The starting design was an antibody Fv set against a PPC domain-containing protein from Halobacteria, with its heavy-chain loops on the target's strands and its light chain reaching toward an acidic loop.

Target: MRTFEGDTGEVVLQLEPGDKALESIEAAIDEHGIDTGYVASGIGSLTQLHIHYVSGYDSFPDFPDEDEEIDEYVKEEAAWEVGSLQGAIADGEPHLHITAFDAEREKMLAGHLEPDSIVHALMEIVIQPIEGVELTRRPEQMDIPMLQER

Starting design: VH: EVQLQQSGPGLVKPSQTLSLTCAISGDSITNDDKIWNWIRQSPSRGLEWLGRTYNFNGGKNDYAVSVKSRITINPDTSKNQFSLQLNSVTPEDTAVYYCARLTLRVRSSYVSVEGIVWGQGTMVTVSS VL: QAVVTQPASVSGSPGQSITISCTGTSSKFSFYKRVSWYQQHPGKAPKLIIYEVSKRPSGISYRFSGSKSGNTASLTISGLQAEDEANYYCSSSATGRSFGGGTKVTVL

Co-folded model of the target and the binder:
Amino acid sequence: MRTFEGDTGEVVLQLEPGDKALESIEAAIDEHGIDTGYVASGIGSLTQLHIHYVSGYDSFPDFPDEDEEIDEYVKEEAAWEVGSLQGAIADGEPHLHITAFDAEREKMLAGHLEPDSIVHALMEIVIQPIEGVELTRRPEQMDIPMLQER
Amino acid sequence: EVQLQQSGPGLVKPSQTLSLTCAISGDSITNDDKIWNWIRQSPSRGLEWLGRTYNFNGGKNDYAVSVKSRITINPDTSKNQFSLQLNSVTPEDTAVYYCARLTLRVRSSYVSVEGIVWGQGTMVTVSS
Amino acid sequence: QAVVTQPASVSGSPGQSITISCTGTSSKFSFYKRVSWYQQHPGKAPKLIIYEVSKRPSGISYRFSGSKSGNTASLTISGLQAEDEANYYCSSSATGRSFGGGTKVTVL
């Protein structure tokens, strides 16, 4: 992984074959001391996509009960084309969603980016710090982590 | 070192109110990074979470559905303690009662228990 | 409505490895980043030994390890010792609000 820092604090990442997408972003956040910010954009390709998303649950469309499982996890090897990657950083912790397309199966997947998403050819990612606010996350309804000012 | 010291009667008559207190040393009940719980354990039911109090989100109490109509948890900042009241007890409320401080790890998509400090436990018998 | 199930008991000889399972009652169940394990000796409060599937709190022996596959989480105790004889509880509750029924470990 290579990083390039702009004069206004932006960080551009160049990920290389075999790099792990989420872990590389986390490392860059830590190295550059980013507490509060966002991933403005990300594009590239993966050999392995690991995500989760909300799936159907019994109390839908109401909020789920405290014991209902609502998340479904997918980890798949394919030639994934990444169409978007974005999200907020609070307390140094990224919350990122990714969209990716597998042309062989004509399958689009979208969801919360998980560890072990592996770069194929490259990824280019832009991280922007935010000044003037300090964000964290606290559990709320259904112990869902929600953004709060620190 | 954080310690939780429980106090309260070990024998309660049916239909009365069970009342226990948990005194905190080495930490503050107002600590925004902690959740303060009451948990009980019996041979027939195993470990059973009863309720909690915490200061984030403007201060809140959450109670287990099974006891929600009968339970009250009160933080007391001046005494650095929190209490349990369980109304209208029956012999089925006989258990060892624990207070506990939970330290949570909060990530973008999940929350987990990272640490827990238990009180010493109080055996409470509900009997005539 | 238990969210997870555990075997009632597991036994092993000193020096062996044993595994305790914790299985979700629904096929949609996921243990990702939420499974914790507790050890309880008679007359004592439970003790957290594994959190976030596989992490050990400070002071917990490396002989305890956790893993998951599908809707099943596992606690493995390697090099079994007499002091490992206890009850073991799993929890999939994000904030410690639900526990499995417990597994009694007997050291033969």
């Amino acid at each position: 992984m290579r990083t390039f820092e702009g004069d206004t604090g932006e960080v551009v990442l160049q990920l290389e074959p075999g790099d792990k997408a989420l872990e590389s972003i986390e490392a860059a956040i830590d190295e550059h001391g980013i507490d509060t910010g966002y991933v403005a954009s990300g594009i590239g390709s993966l050999t392995q996509l690991h995500i989760h998303y909300v799936s159907g649950y019994d109390s839908f469309p109401d909020f789920p009960d405290e014991d209902e499982e609502i998340d479904e996890y997918v980890k798949e090897e394919a030639a994934w084309e990444v169409g978007s990657l974005q999200g907020a950083i609070a307390d140094g912790e990224p919350h990122l969603h990714i969209t990716a397309f597998d042309a062989e199966r004509e399958k689009m997947l979208a969801g919360h980016l998980e560890p072990d998403s592996i770069v194929h050819a490259l990824m280019e990612i832009v991280i922007q710090p935010i000044e003037g606010v300090e964000l964290t996350r606290r559990p709320e309804q259904m112990d869902i982590p929600m953004l709060q000012e620190r | 070192e954080v310690q939780l010291q429980q106090s309260g009667p070990g024998l309660v008559k049916p239909s009365q109110t069970l009342s226990l207190t948990c005194a905190i040393s080495g930490d503050s009940i107002t600590n925004d990074d902690k959740i303060w719980n009451w948990i009980r354990q019996s041979p027939s039911r195993g470990l059973e979470w009863l309720g909690r109090t915490y200061n984030f989100n403007g201060g809140k109490n959450d109670y287990a559905v099974s006891v929600k109509s009968r339970i009250t948890i009160n933080p007391d900042t001046s005494k650095n303690q929190f209490s349990l009241q369980l109304n209208s007890v029956t012999p089925e409320d006989t258990a060892v009662y624990y207070c506990a401080r939970l330290t949570l790890r909060v990530r973008s998509s999940y929350v987990s228990v990272e640490g827990i400090v238990w009180g010493q436990g109080t055996m409470v018998t509900v009997s005539s | 409505q238990a969210v997870v199930t555990q075997p009632a008991s597991v036994s092993g000889s000193p020096g062996q490895s044993i595994t305790i399972s914790c299985t979700g009652t629904s096929s949609k169940f996921s243990f990702y980043k939420r499974v914790s394990w507790y050890q309880q000796h008679p007359g004592k409060a439970p003790k957290l030994i594994i959190y976030e599937v596989s992490k050990r709190p400070s002071g917990i022996s490396y002989r305890f390890s956790g893993s998951k596959s599908g809707n099943t989480a596992s606690l493995t105790i390697s090099g079994l010792q007499a002091e490992d004889e206890a009850n073991y509880y799993c929890s999939s509750s994000a904030t410690g609000r639900s526990f499995g029924g417990g597994t009694k470990v007997t050291v033969l």

Numbering runs sequentially along each chain. Every structure and outcome here is a computed prediction, and nothing was measured in an assay.

Heavy-chain CDR-H1 and CDR-H2 lay along the target's R138, P139 and E140, with heavy-chain R52 forming a salt bridge to target D143. In CDR-H3, R107 paired with target E93, S108 and S109 lay by target H95 and H112, and V111 rested on target P139 and P145. Light-chain R34 paired with target E69, and light-chain R97 with target E66 and D143.

Trial 1 combined heavy-chain I35Y with light-chain R34Y and was predicted to bind better. In CDR-H1, I35 had made no steady contact, whereas tyrosine packed on target P139 and hydrogen-bonded to its backbone. The light-chain edit gave up the salt bridge to target E69, and the pose shifted. An aromatic ring suits a proline surface, making Y35 the likelier contributor, though the edits were not separated. Both entered the working design.

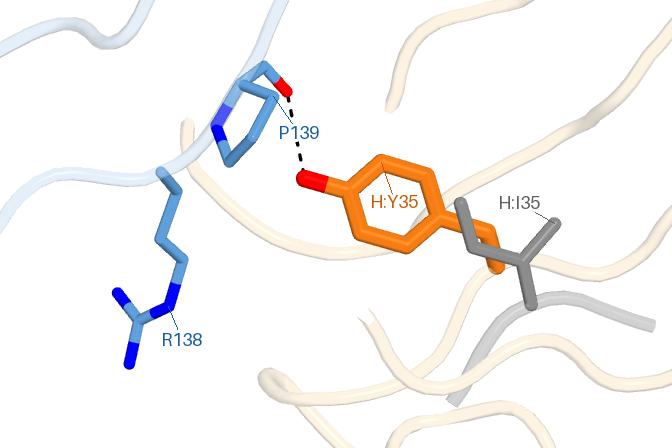
Heavy-chain I35Y beside target R138 and P139, with the old side chain gray, the new one orange and target residues blue. Only one of the repeated predictions is pictured each time, with dashes for its possible hydrogen bonds; a bond that most other predictions lack is treated as absent in the text.

Trial 2, heavy-chain Y54K in CDR-H2, was disfavored by the calculation. The tyrosine had packed on target E140. Lysine hydrogen-bonded to the backbone of target P139 instead, while heavy-chain Y35 and R52 lost their hydrogen bonds to the target backbone. The ring apparently offered more than a positive charge did, and Y54 stayed.

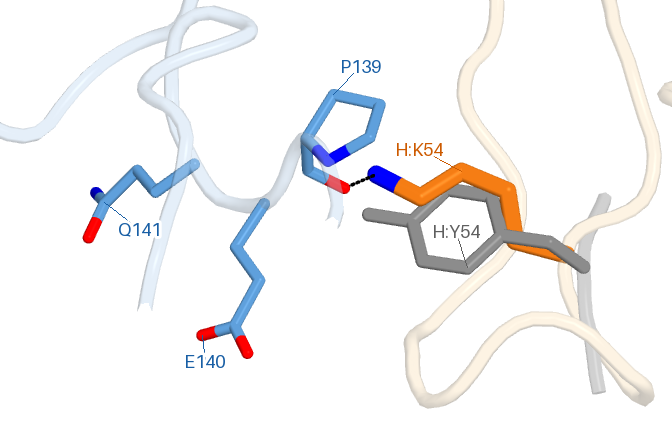
Heavy-chain Y54K with target P139, E140 and Q141.

In trial 3, heavy-chain D32N and light-chain R97I left predicted binding about the same. N32 kept the backbone hydrogen bond to target R138. I97, in CDR-L3, lost the salt bridges to target E66 and D143, suggesting that they were dispensable here or that their loss was offset. Neither edit was kept.

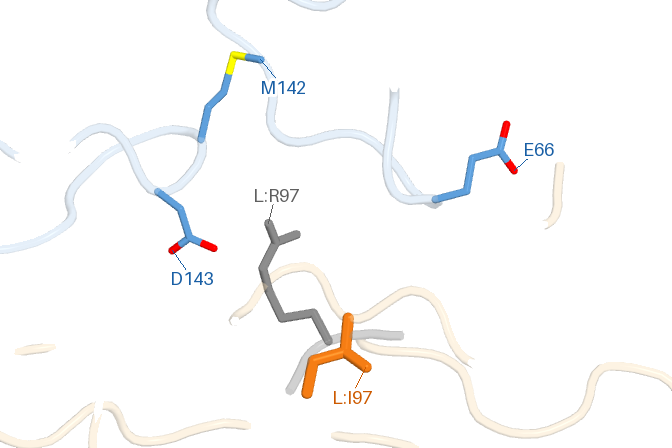
Light-chain R97I with target E66, M142 and D143.

Trial 4 brought together heavy-chain F56D and V111A with light-chain F31T and R97Y, and was predicted to bind far worse. No reliable pose emerged. Heavy-chain F56 had packed on target R138, E140 and Q148, V111 on the target prolines, and light-chain F31 on target H50, Y73 and K75. Shrinking all three while removing R97's charge probably cost too much, and the set was dropped.

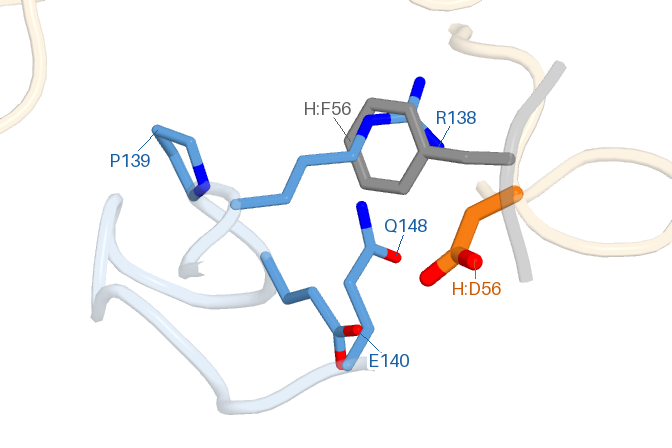
Heavy-chain F56D with target R138, P139, E140 and Q148.

Heavy-chain Y35W, alone in trial 5, was expected to hurt badly. Tryptophan still packed on target P139 but lost the hydrogen bond to its backbone, and heavy-chain R52 and K60 let go of target E140. The site seemed to need tyrosine's size and hydroxyl as well as its ring, so Y35 remained.

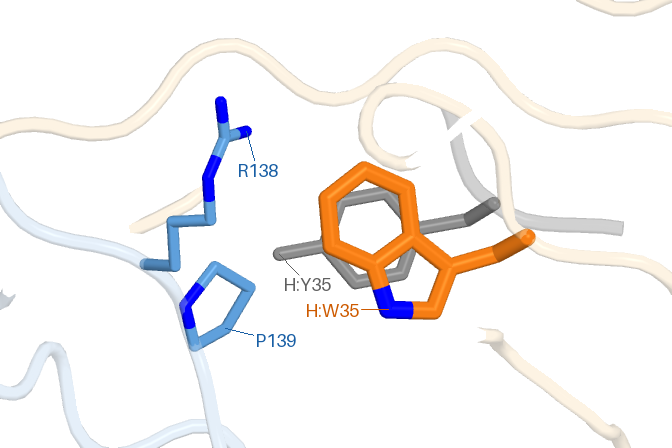
Heavy-chain Y35W with target R138 and P139.

The calculation disfavored trial 6, heavy-chain D32E with R52S. E32 preserved the backbone hydrogen bond to target R138. Serine, short and neutral, replaced neither R52's salt bridge to target D143 nor its hydrogen bond to the target E140 backbone, and the pose moved. That loss was the more plausible cause, and both edits were discarded.

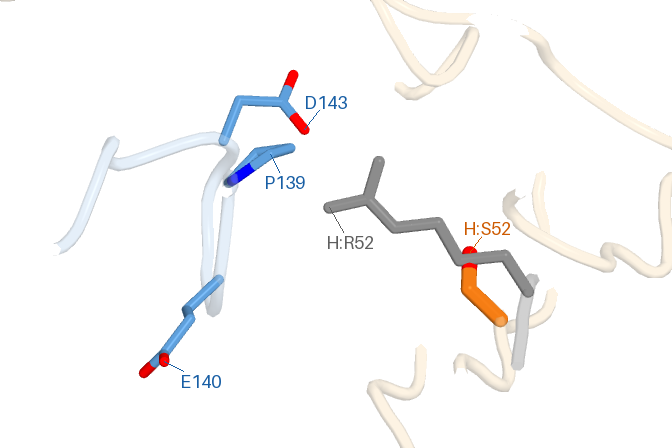
Heavy-chain R52S with target P139, E140 and D143.

Trial 7 made four heavy-chain edits, K34Y, N55Y, S108A and S109T, which together were expected to help. Positions 34 and 55 had no steady contact before or after. S108 had hydrogen-bonded to target E26, E93 and H112, while alanine packed on E93 and H95. S109 had only grazed the target, but threonine settled against target H52, H95 and H112, perhaps because its added methyl suited those rings. The pose shifted, and heavy-chain Y35 switched its hydrogen bond to target D143. No single edit could be credited, and all four joined the working design.

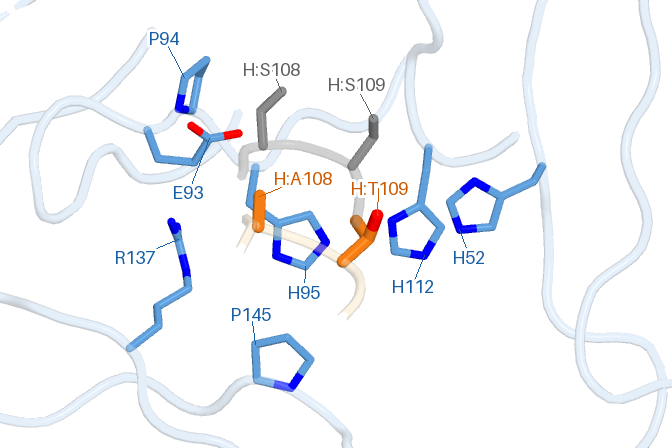
Heavy-chain S108A and S109T with target H52, E93, P94, H95, H112, R137 and P145.

Trial 8, heavy-chain G58S, was favored by the calculation. Neither residue made steady contact with the target, so direct contacts did not explain it. Heavy-chain Y54 and L104 now packed on target P139 as F56 left it, possibly because serine restrained CDR-H2 more than glycine had. The edit was carried forward.

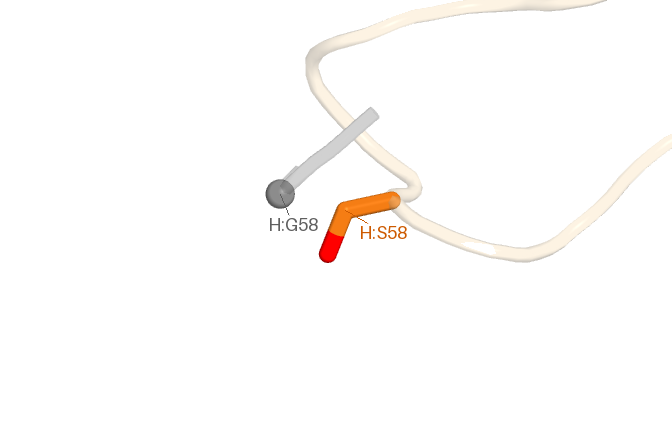
Heavy-chain G58S, with no target residue close enough to be drawn.

Trial 9 paired heavy-chain D33E and F56L with light-chain S30A and R97L, and was predicted to bind much worse. The first three positions had little contact either way. L97 lost the arginine's packing on target F63 and its salt bridge to D143, while heavy-chain Y35 lost its hydrogen bond and Y54 and L104 left target P139. Since R97 had been replaced without a net cost in trial 3, it could not simply be blamed. Nothing was kept.

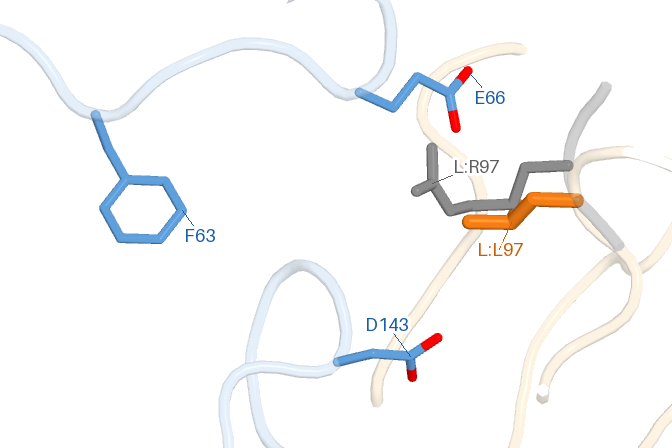
Light-chain R97L with target F63, E66 and D143.

With heavy-chain K60T and L104Y, trial 10 was strongly disfavored by the calculation. Threonine lost the lysine's packing on target Q141. Y104 in CDR-H3 still met target P139, but the pose shifted and heavy-chain Y54 came off that proline. The larger ring may have crowded the site, though the lost lysine could also have mattered. The working design stood.

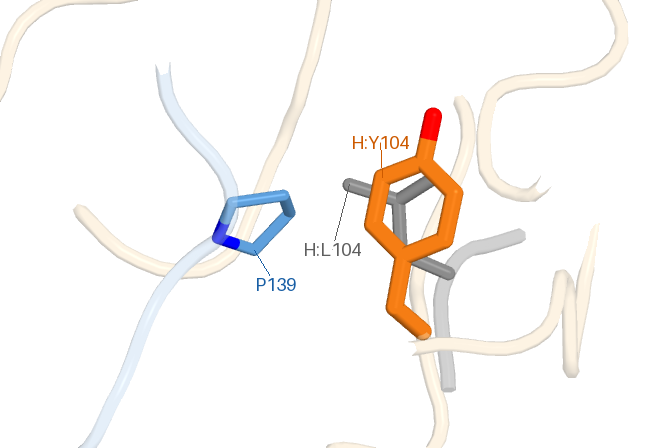
Heavy-chain L104Y with target P139.

Trial 11, made up of heavy-chain D32F, L104K and T109S plus light-chain S26M, was expected to hurt greatly. The model found no dependable pose. The edits removed D32's charge from beside target R138, put a charge where leucine had covered target P139, and took away T109's methyl by the target histidines. Light-chain S26 had only brushed target E69. Any of the heavy-chain changes might have been responsible, and all four edits were rejected.

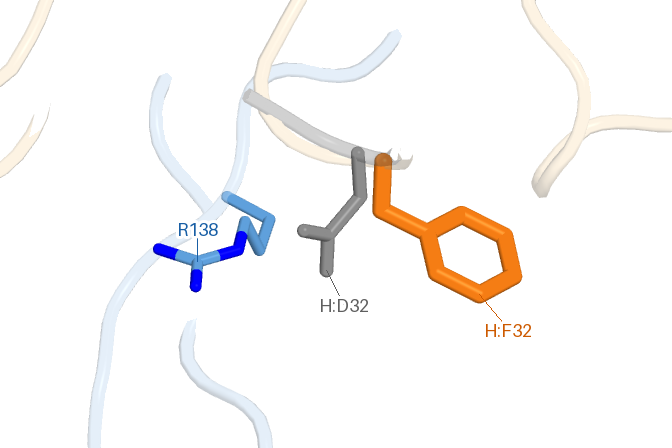
Heavy-chain D32F with target R138, the variant laid onto the earlier design's pose.

In trial 12, heavy-chain V111N alone was predicted to bind far worse. Valine had packed on target P139, D143 and P145, and the asparagine variant had no trustworthy pose. A polar amide probably made a poor partner for the nonpolar proline rings. V111 was retained.

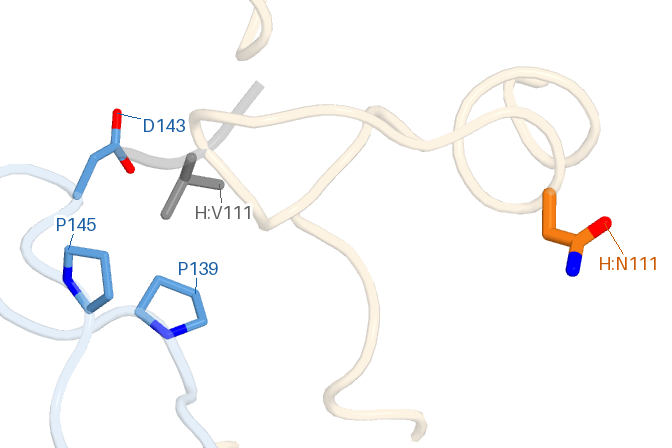
Heavy-chain V111N with target P139, D143 and P145, the variant laid onto the earlier design's pose.

The calculation heavily disfavored heavy-chain R107I in trial 13. Arginine had both packed on target E93 and formed a salt bridge with it. Isoleucine scarcely reached that residue, the pose moved, and heavy-chain Y54 lost target P139. Length and positive charge appeared important here, so R107 stayed.

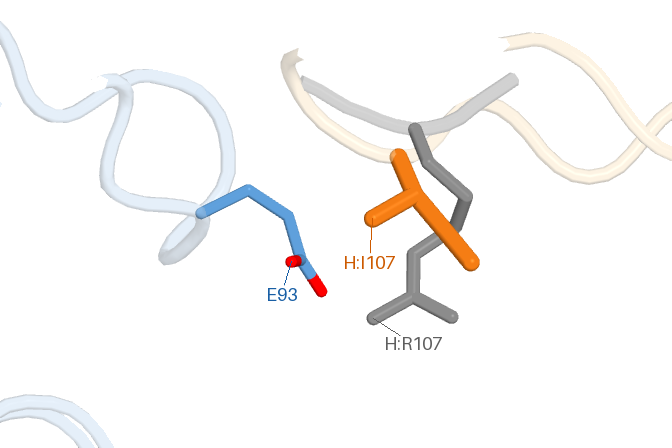
Heavy-chain R107I with target E93.

Trial 14 joined heavy-chain D33E and A108L to light-chain Y34N and R97Y, and was predicted to bind much worse. Leucine spread over target E93, P94, H95, H112 and R137, but A108's backbone hydrogen bond and R107's salt bridge to E93 both disappeared. Y97 kept target F63 and lost D143, while the other two edits gave up only faint contacts. Leucine's bulk may have displaced more useful interactions, and the set was dropped.

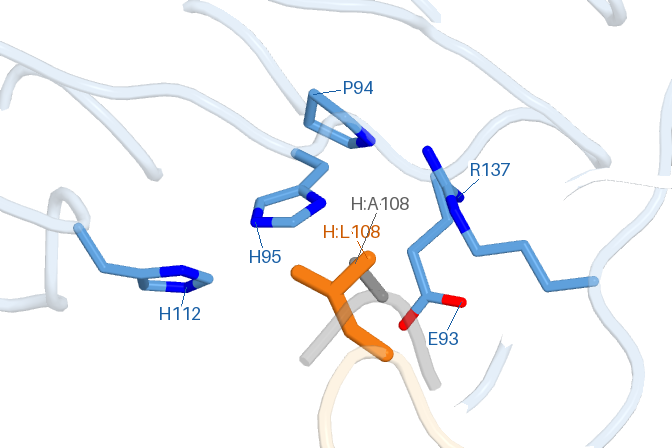
Heavy-chain A108L with target E93, P94, H95, H112 and R137.

Heavy-chain Y35Q and A108K, in trial 15, were expected to hurt severely. No convincing pose formed. Glutamine removed the ring that had lain on target P139, and lysine put a long, charged side chain where alanine had fitted against target H95. Either could have been the cause, and neither was adopted.

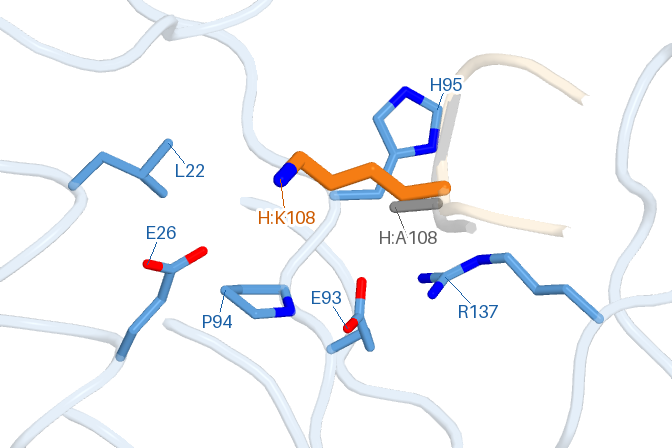
Heavy-chain A108K with target L22, E26, E93, P94, H95 and R137.

The best design overall came from trial 8, carrying heavy-chain K34Y, I35Y, N55Y, G58S, S108A and S109T with light-chain R34Y. It was predicted to bind far better than the start, with a confidently modelled interface.

Final design: VH: EVQLQQSGPGLVKPSQTLSLTCAISGDSITNDDYYWNWIRQSPSRGLEWLGRTYYFNSGKNDYAVSVKSRITINPDTSKNQFSLQLNSVTPEDTAVYYCARLTLRVRATYVSVEGIVWGQGTMVTVSS VL: QAVVTQPASVSGSPGQSITISCTGTSSKFSFYKYVSWYQQHPGKAPKLIIYEVSKRPSGISYRFSGSKSGNTASLTISGLQAEDEANYYCSSSATGRSFGGGTKVTVL

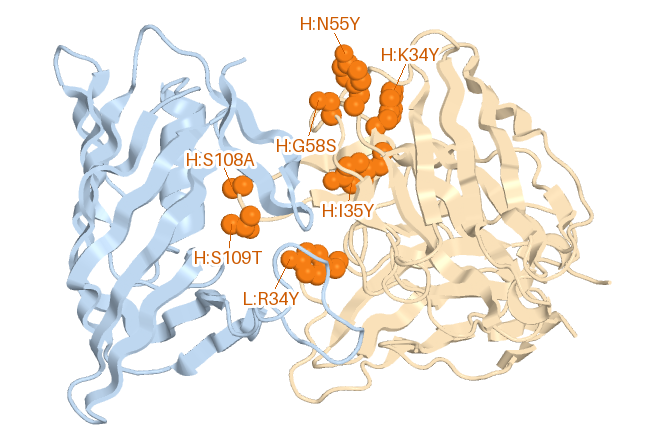
The whole final complex, with the target pale blue, the binder pale orange and side chains that differ from the start as orange spheres.

Against this target, the predictions favored ringed and nonpolar side chains around P139 and P145, with complementary charges nearby. Single edits gave the firmest support to tyrosines at heavy-chain 35 and 54, valine at 111, arginine at 107 facing target E93, and serine at 58 away from the interface. Combined edits pointed more tentatively to heavy-chain R52 for target D143, leucine at 104, and compact alanine and threonine at 108 and 109 by the target histidines. Heavy-chain D32 and light-chain R97 also formed salt bridges, to target R138 and D143, but their importance was less clear. The predictions argued against tryptophan at heavy-chain 35, lysine at 54, a polar amide at 111, loss of the arginine at 107 and, less certainly, extra bulk at 104 or 108.